# Single edits to a minibinder against a Bacillota glutaredoxin

The target was glutaredoxin from Bacillota: MKKITMFYLEECPFCQKAKKAMDELMTENKAYQSLDIEKIEESENVALAENYDYYAVPSLFIGKEKCFECTIQDDFDSIKANFKRVFDEALK

The starting minibinder was: GSPEKLQFPQAAMTAKGLEALAKELGISVSEIKDFFKKNKAIDSMEYDLEKRILRVTIRDKNGNLHSLESNVSTKEEFRAILREAARRAERYNQ

Co-folded model of the target and the binder:
């Protein structure tokens, strides 16, 4: 089981959608509840965030590999689908 | 790697994204932040680093989105498109 690192900003609407999407995924599949997901709020962790290759939030990493980086074209459904994909990868 | 585009939604501008745009155009991070703070109808900005195109998206009083874009390579061009965006935002919300 691989550790997921998620970068977010508290007031970001895409990050709020991501939080809701994660709640839905964990309700739909209990295996996701066992995932080790470190959620890092960037404004409180700027130095740490500089070590990761992202410019937009939310973003998901396994190790230093970027698995998802949100764009302004993403909606709730696309965010949920991408989070599910990364969750499935982390369970392997 | 560097992204193809830098994105700035109204409520969520990353430190790295702001610094990248500020450096690219010779402007300050605070100028970018102040524009968004002063102009809440601005929904987002998106800058294409390769094409040097800035797109500014405005939300009107009915919730509809309107975009304008232009080539932006200098701080003067950046400020010009921001002034136009602010003027349109004011008009759309009358």
């Amino acid at each position: 089981m691989k550790k997921i690192t998620m970068f977010y900003l508290e007031e970001c609407p895409f990050c709020q959608k991501a939080k809701k999407a994660m709640d839905e995924l964990m309700t739909e599949n209990k295996a996701y509840q066992s995932l080790d997901i470190e959620k890092i709020e960037e404004s409180e962790n700027v130095a740490l965030a500089e070590n990761y290759d992202y410019y937009a939030v939310p973003s998901l990493f396994i190790g230093k590999e970027k698995c998802f980086e949100c764009t302004i074209q993403d909606d709730f459904d696309s965010i949920k689908a991408n989070f599910k994909r990364v969750f499935d990868e982390a369970l392997k | 790697g560097s992204p193809e585009k830098l994105q700035f939604p109204q409520a969520a501008m990353t430190a790295k994204g702001l610094e990248a745009l500020a450096k690219e155009l010779g402007i300050s991070v605070s100028e970018i932040k102040d524009f968004f703070k002063k102009n809440k109808a601005i929904d987002s900005m998106e800058y294409d680093l390769e094409k040097r195109i800035l797109r500014v998206t405005i939300r009107d009083k009915n919730g509809n989105l309107h975009s304008l874009e232009s080539n932006v390579s200098t701080k003067e061009e950046f400020r010009a498109i921001l002034r136009e965006a602010a003027r349109r935002a004011e008009r759309y919300n009358q």

All structures and effects on binding here were computed predictions, not measurements.

## 1. K to D at position 16

Under K to D at position 16, predicted affinity went down relative to the starting design, which remained the reference. In the binder's first helix, K16 had hydrogen-bonded to the backbone of target Y52 and rested against target Y55. The mutant could not be placed reliably on the target. Aspartate is short and normally cannot donate a side-chain hydrogen bond, so it probably filled neither role.

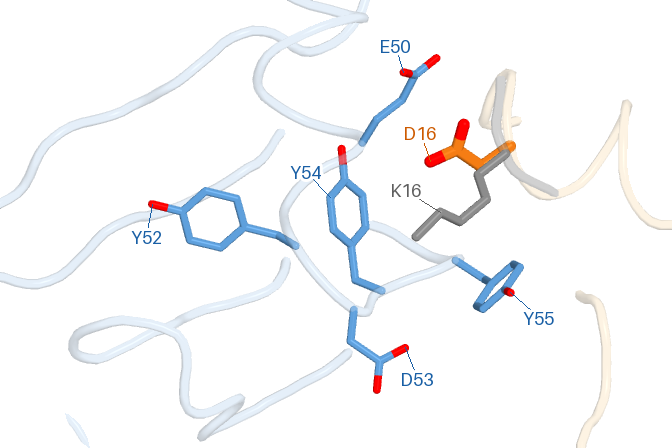
K to D at position 16, overlaid on the reference pose, with the old side chain gray, the new one orange and target E50 and Y52 to Y55 blue. Here and below, any dashes link polar atoms that lie close in one sampled model; only those that persist from model to model count as bonds in the text.

## 2. E to G at position 46

The computed effect of E to G at position 46, judged against the reference, was a reduction in binding. E46, on the binder's second strand, had only grazed target I72 and Q73, yet the mutant had no dependable binding pose. Glycine is a poor strand former, so a loosened sheet may have mattered as much as those contacts.

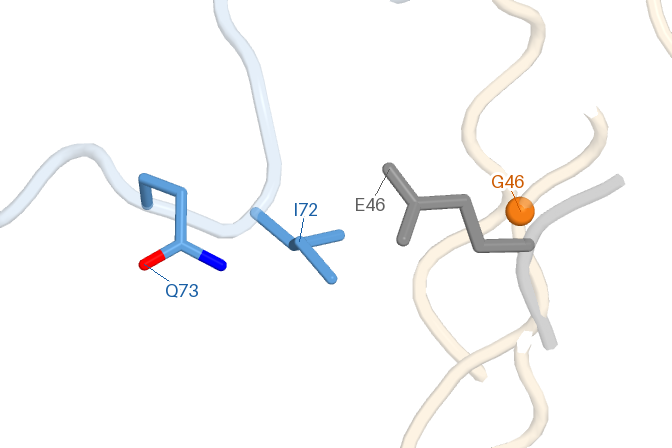
E to G at position 46, with target I72 and Q73.

## 3. G to L at position 17

For this binder, G to L at position 17 was predicted to hinder binding. G17, in the binder's first helix, had just reached target Y55, and with leucine the docking became uncertain. A large, branched side chain may not have fitted beside the ring.

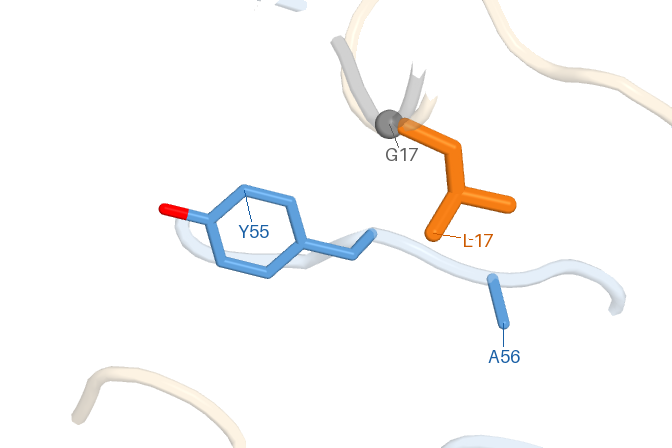
G to L at position 17, with target Y55 and A56.

## 4. S to L at position 2

The model suggested that S to L at position 2 left affinity far higher than before. In the binder's N-terminal loop, serine had hardly met target Y55, whereas leucine packed against it, plausibly because a hydrophobic side chain covers an aromatic ring better than a small polar one. Binder A11 also gained contact with target E11. This mutant became the reference.

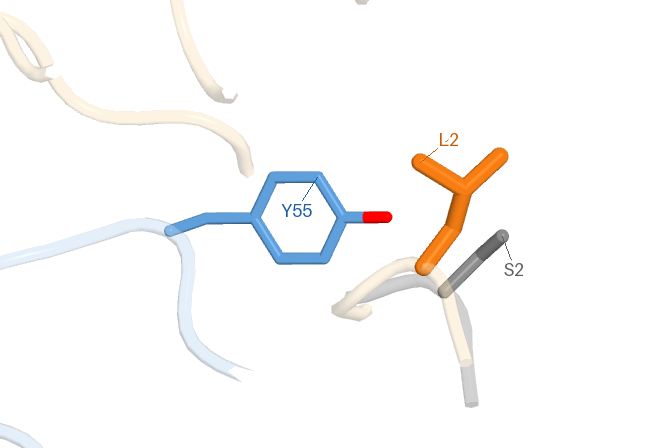
S to L at position 2, with target Y55.

## 5. G to W at position 17

Under G to W at position 17, modelled affinity fell sharply. Glycine's glancing contact with target Y55 gave way to a complex with no trustworthy arrangement. As with leucine at this helix position, crowding was the likely cause.

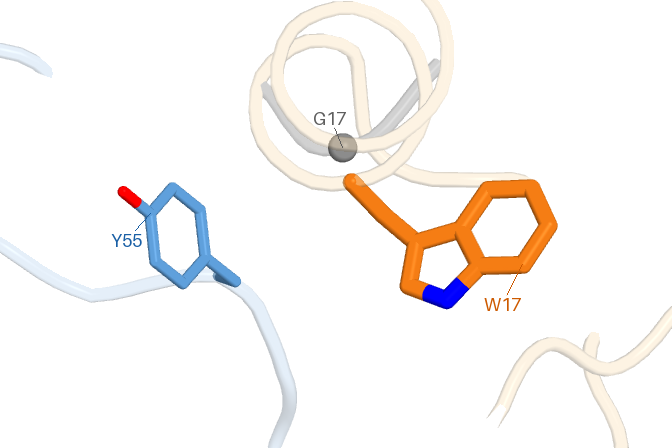
G to W at position 17, with target Y55.

## 6. G to N at position 17

Judged against the reference, the predicted effect of G to N at position 17 was a large reduction in binding. Where glycine had sat lightly beside target Y55, asparagine gave no convincing pose. Even this medium-sized residue may have been too big, and its amide would be costly to bury without hydrogen-bond partners.

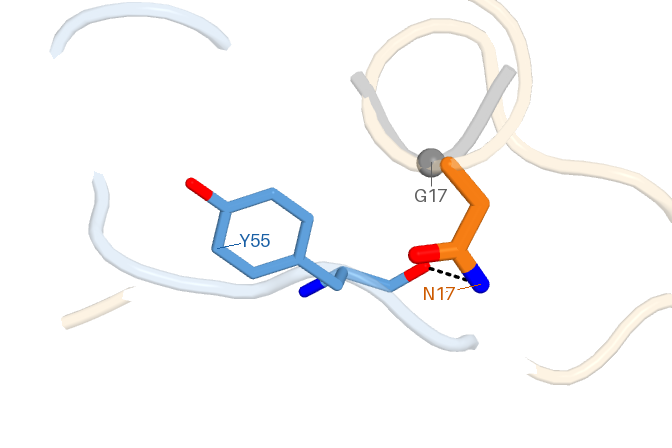
G to N at position 17, with target Y55.

## 7. L to W at position 2

For this binder, L to W at position 2 severely hindered predicted binding. Leucine had lain against target Y55, but the tryptophan mutant could not be docked with confidence. The rigid indole was perhaps the wrong size or shape for a spot that suited a smaller aliphatic group.

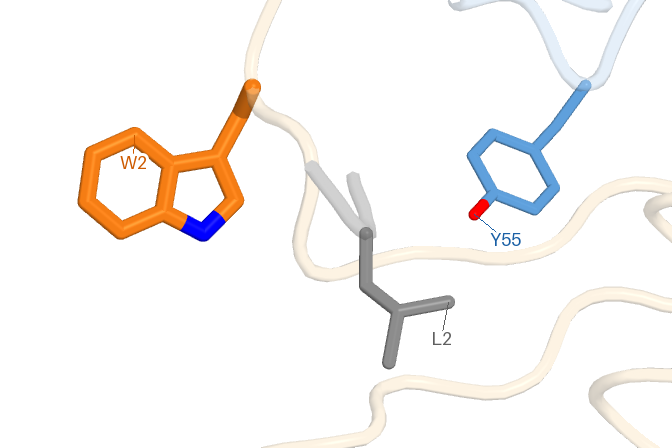
L to W at position 2, overlaid on the reference pose, with target Y55.

## 8. A to G at position 11

The model suggested that A to G at position 11 raised affinity. Alanine in this binder loop had packed against target E11, while glycine only skimmed target E11 and C12, so the contacts did not explain the gain. Glycine may have let the loop adopt a less strained conformation. The edit was carried forward alongside L2.

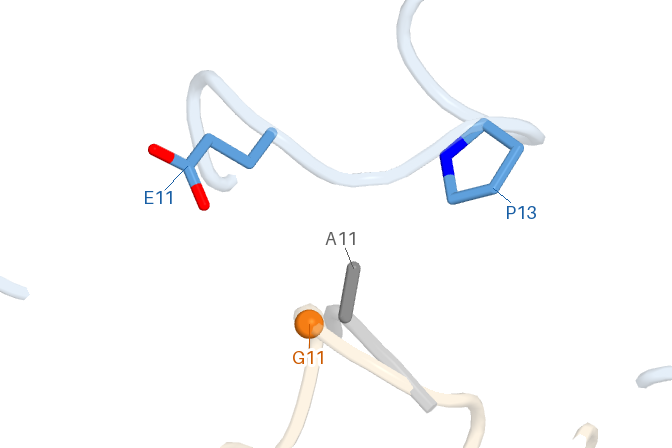
A to G at position 11, with target E11 and P13.

## 9. L to F at position 6

Under L to F at position 6, computed affinity dropped steeply. L6, on the binder's first strand, had leaned on target Y55, but phenylalanine found no lasting target contact. The backbone hydrogen bond from binder G1 to target D53 also disappeared. New packing of binder K16 against target Y54 and binder A20 against target Y55 did not compensate, suggesting that the larger ring shifted the interface unfavorably.

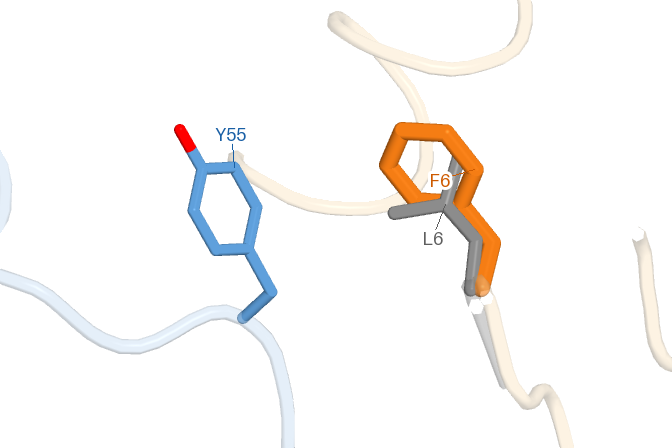
L to F at position 6, with target Y55.

## 10. L to W at position 2, with G11 present

The effect of L to W at position 2, now judged against the reference carrying G11, was again a large reduction in predicted binding. This time there was a pose to inspect, and tryptophan scarcely touched target Y55, where leucine had packed. Extra hydrophobic area apparently did little when it could not settle against the ring.

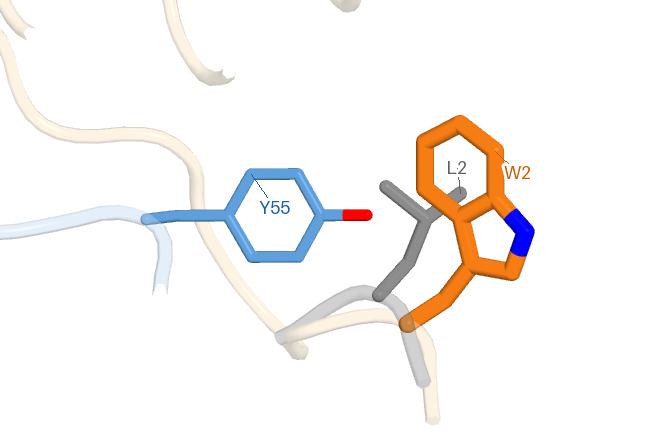
L to W at position 2, with target Y55.

## 11. Q to N at position 7

For this binder, Q to N at position 7 was predicted to weaken binding. From the first strand, binder Q7 had packed against target T71 and I72 and hydrogen-bonded to the I72 backbone. Asparagine kept only the I72 packing, probably because its amide sat one methylene short. Binder P9 also lost contact with target I72, although binder K16 gained contact with target E50.

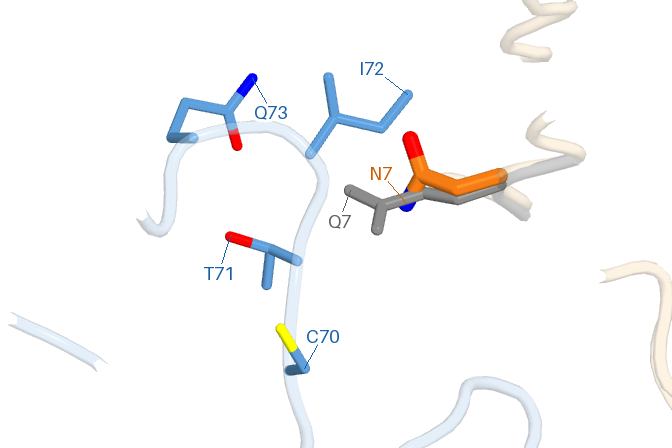
Q to N at position 7, with target C70, T71, I72 and Q73.

## 12. G to Y at position 17

The model suggested that G to Y at position 17 left affinity far lower than before. No reliable pose emerged once tyrosine replaced the glycine bordering target Y55. This matched tryptophan's result and again pointed to limited space.

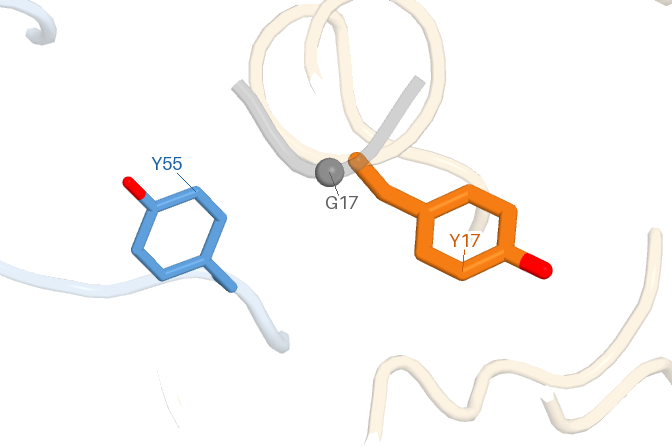
G to Y at position 17, with target Y55.

## 13. Q to E at position 10

Under Q to E at position 10, expected affinity went down. Both residues made only marginal contact with target P13 from this binder loop, so the contacts offered no explanation. Repulsion between the new negative charge and target E11 was one possibility.

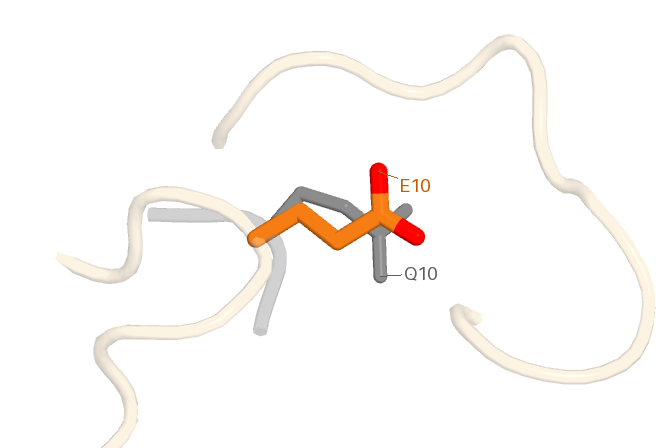
Q to E at position 10, with no target residue close enough to be drawn.

## 14. K to W at position 16

Against the reference, the modelled effect of K to W at position 16 was a large loss of binding. Lysine had combined a hydrogen bond to the target Y52 backbone with packing against target Y55, whereas tryptophan left the binder's placement unresolved. Together with aspartate's result, this suggested a need for a slender, flexible chain with a donor at its tip.

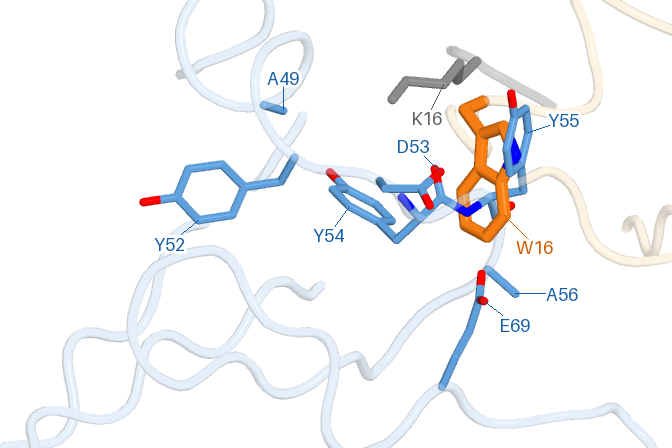
K to W at position 16, overlaid on the reference pose, with target A49, Y52 to A56, and E69.

## 15. G to A at position 17

For this binder, G to A at position 17 helped predicted binding. Alanine, like glycine, only brushed target Y55, but neighboring binder K16 gained packing against target E50 and a hydrogen bond to its backbone. Alanine favors helices, so it may have steadied this one and positioned the lysine, while fitting where leucine, asparagine and the aromatics apparently could not. A17 joined L2 and G11 in the reference.

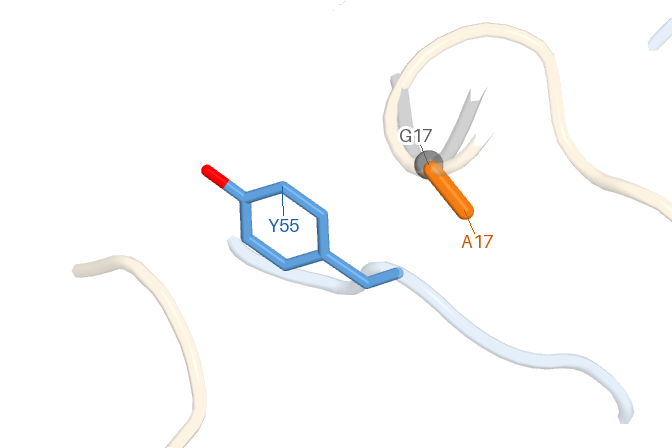
G to A at position 17, with target Y55.

## 16. T to R at position 14

The model suggested that T to R at position 14 left affinity much lower. Just before the binder's first helix, T14 had nestled among target E42, Y54, Y55, A56 and V57, hydrogen-bonding to the Y55 backbone. The arginine mutant had no credible pose. Its long, charged side chain probably overfilled a site suited to threonine's compact methyl and hydroxyl groups.

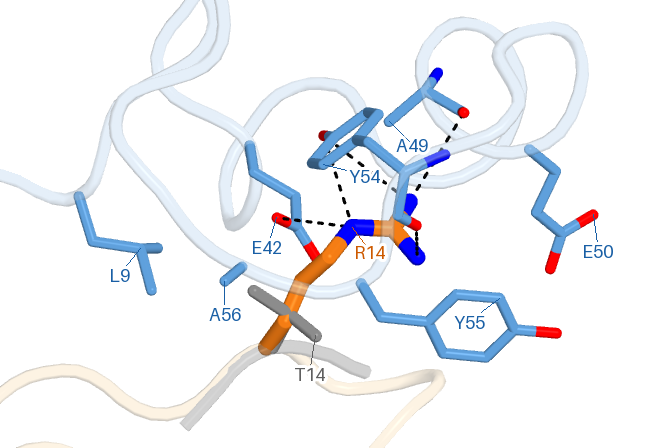
T to R at position 14, with target L9, E42, A49, E50, Y54, Y55 and A56.

## 17. T to S at position 74

Under T to S at position 74, predicted affinity held about steady. Neither residue made a persistent target contact from this binder loop. Binder T14 lost its packing against target E42 without evident cost, and the reference stayed unchanged.

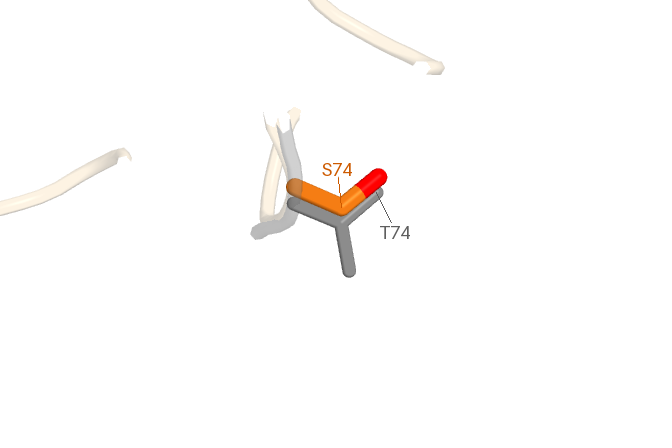
T to S at position 74, with no target residue close enough to be drawn.

## 18. A to Q at position 15

The computed effect of A to Q at position 15 on binding was roughly neutral. At the start of the binder's first helix, both residues hydrogen-bonded to target E42 through their own backbone, which probably explained why the side chain mattered little. The reference kept alanine.

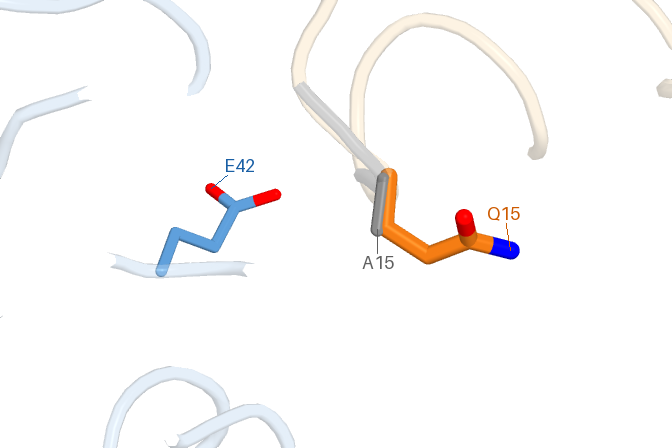
A to Q at position 15, with target E42.

## 19. A to G at position 12

For this binder, A to G at position 12 was predicted to help binding greatly. Alanine had rested on target C12, while glycine only lightly met target L9, C12 and V57. However, binder G11 gained a backbone-to-backbone hydrogen bond with target C12. Removing the methyl group plausibly let the binder loop bend or approach closely enough for the main chains to pair. This mutant became the reference.

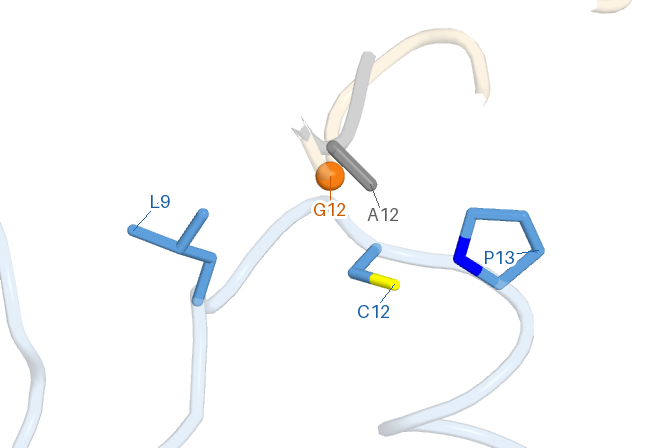
A to G at position 12, with target L9, C12 and P13.

## The final design and what this target wants

The best design overall was: GLPEKLQFPQGGMTAKALEALAKELGISVSEIKDFFKKNKAIDSMEYDLEKRILRVTIRDKNGNLHSLESNVSTKEEFRAILREAARRAERYNQ

It combined S to L at position 2, A to G at positions 11 and 12, and G to A at position 17. Its predicted binding was far better than the start's, and its interface was modelled with confidence.

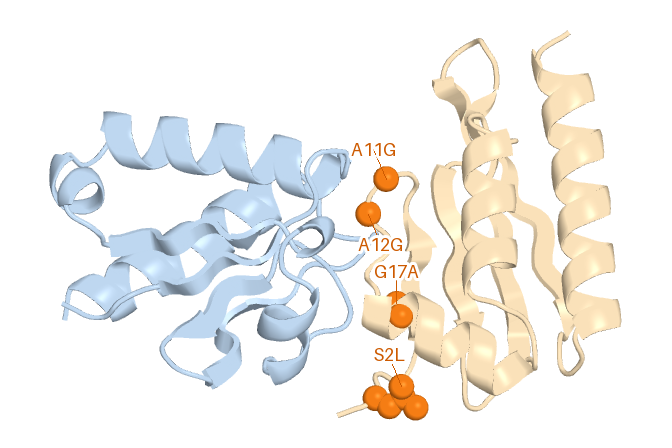
The whole final complex, with the target pale blue, the binder pale orange and side chains that differ from the start as orange spheres.

The predictions favored surrounding target Y55 with binder L2, P3, T14 and K16. Position 2 did best with leucine, position 14 with compact, hydrogen-bonding threonine, and position 16 with a lysine reaching the backbone of target E50 and Y52. Leucine was also preferred to phenylalanine at position 6, though it was not among the final contacts, and alanine led at position 17.

Elsewhere, they favored glycines at binder positions 11 and 12 beside target C12, and a glutamine at position 7 long enough to reach the target I72 backbone. Binder P9 packed against target F14 and I72, and binder E46 against target I72. The backbones of binder G1 and A15 hydrogen-bonded to target D53 and E42, respectively.

The predictions argued against the aromatic replacements tried at binder positions 2, 6, 16 and 17, arginine at 14, and everything tested at 17 that was larger than alanine. They also disfavored acidic residues at 10 and 16, a shorter amide at 7, and glycine in the strand at 46.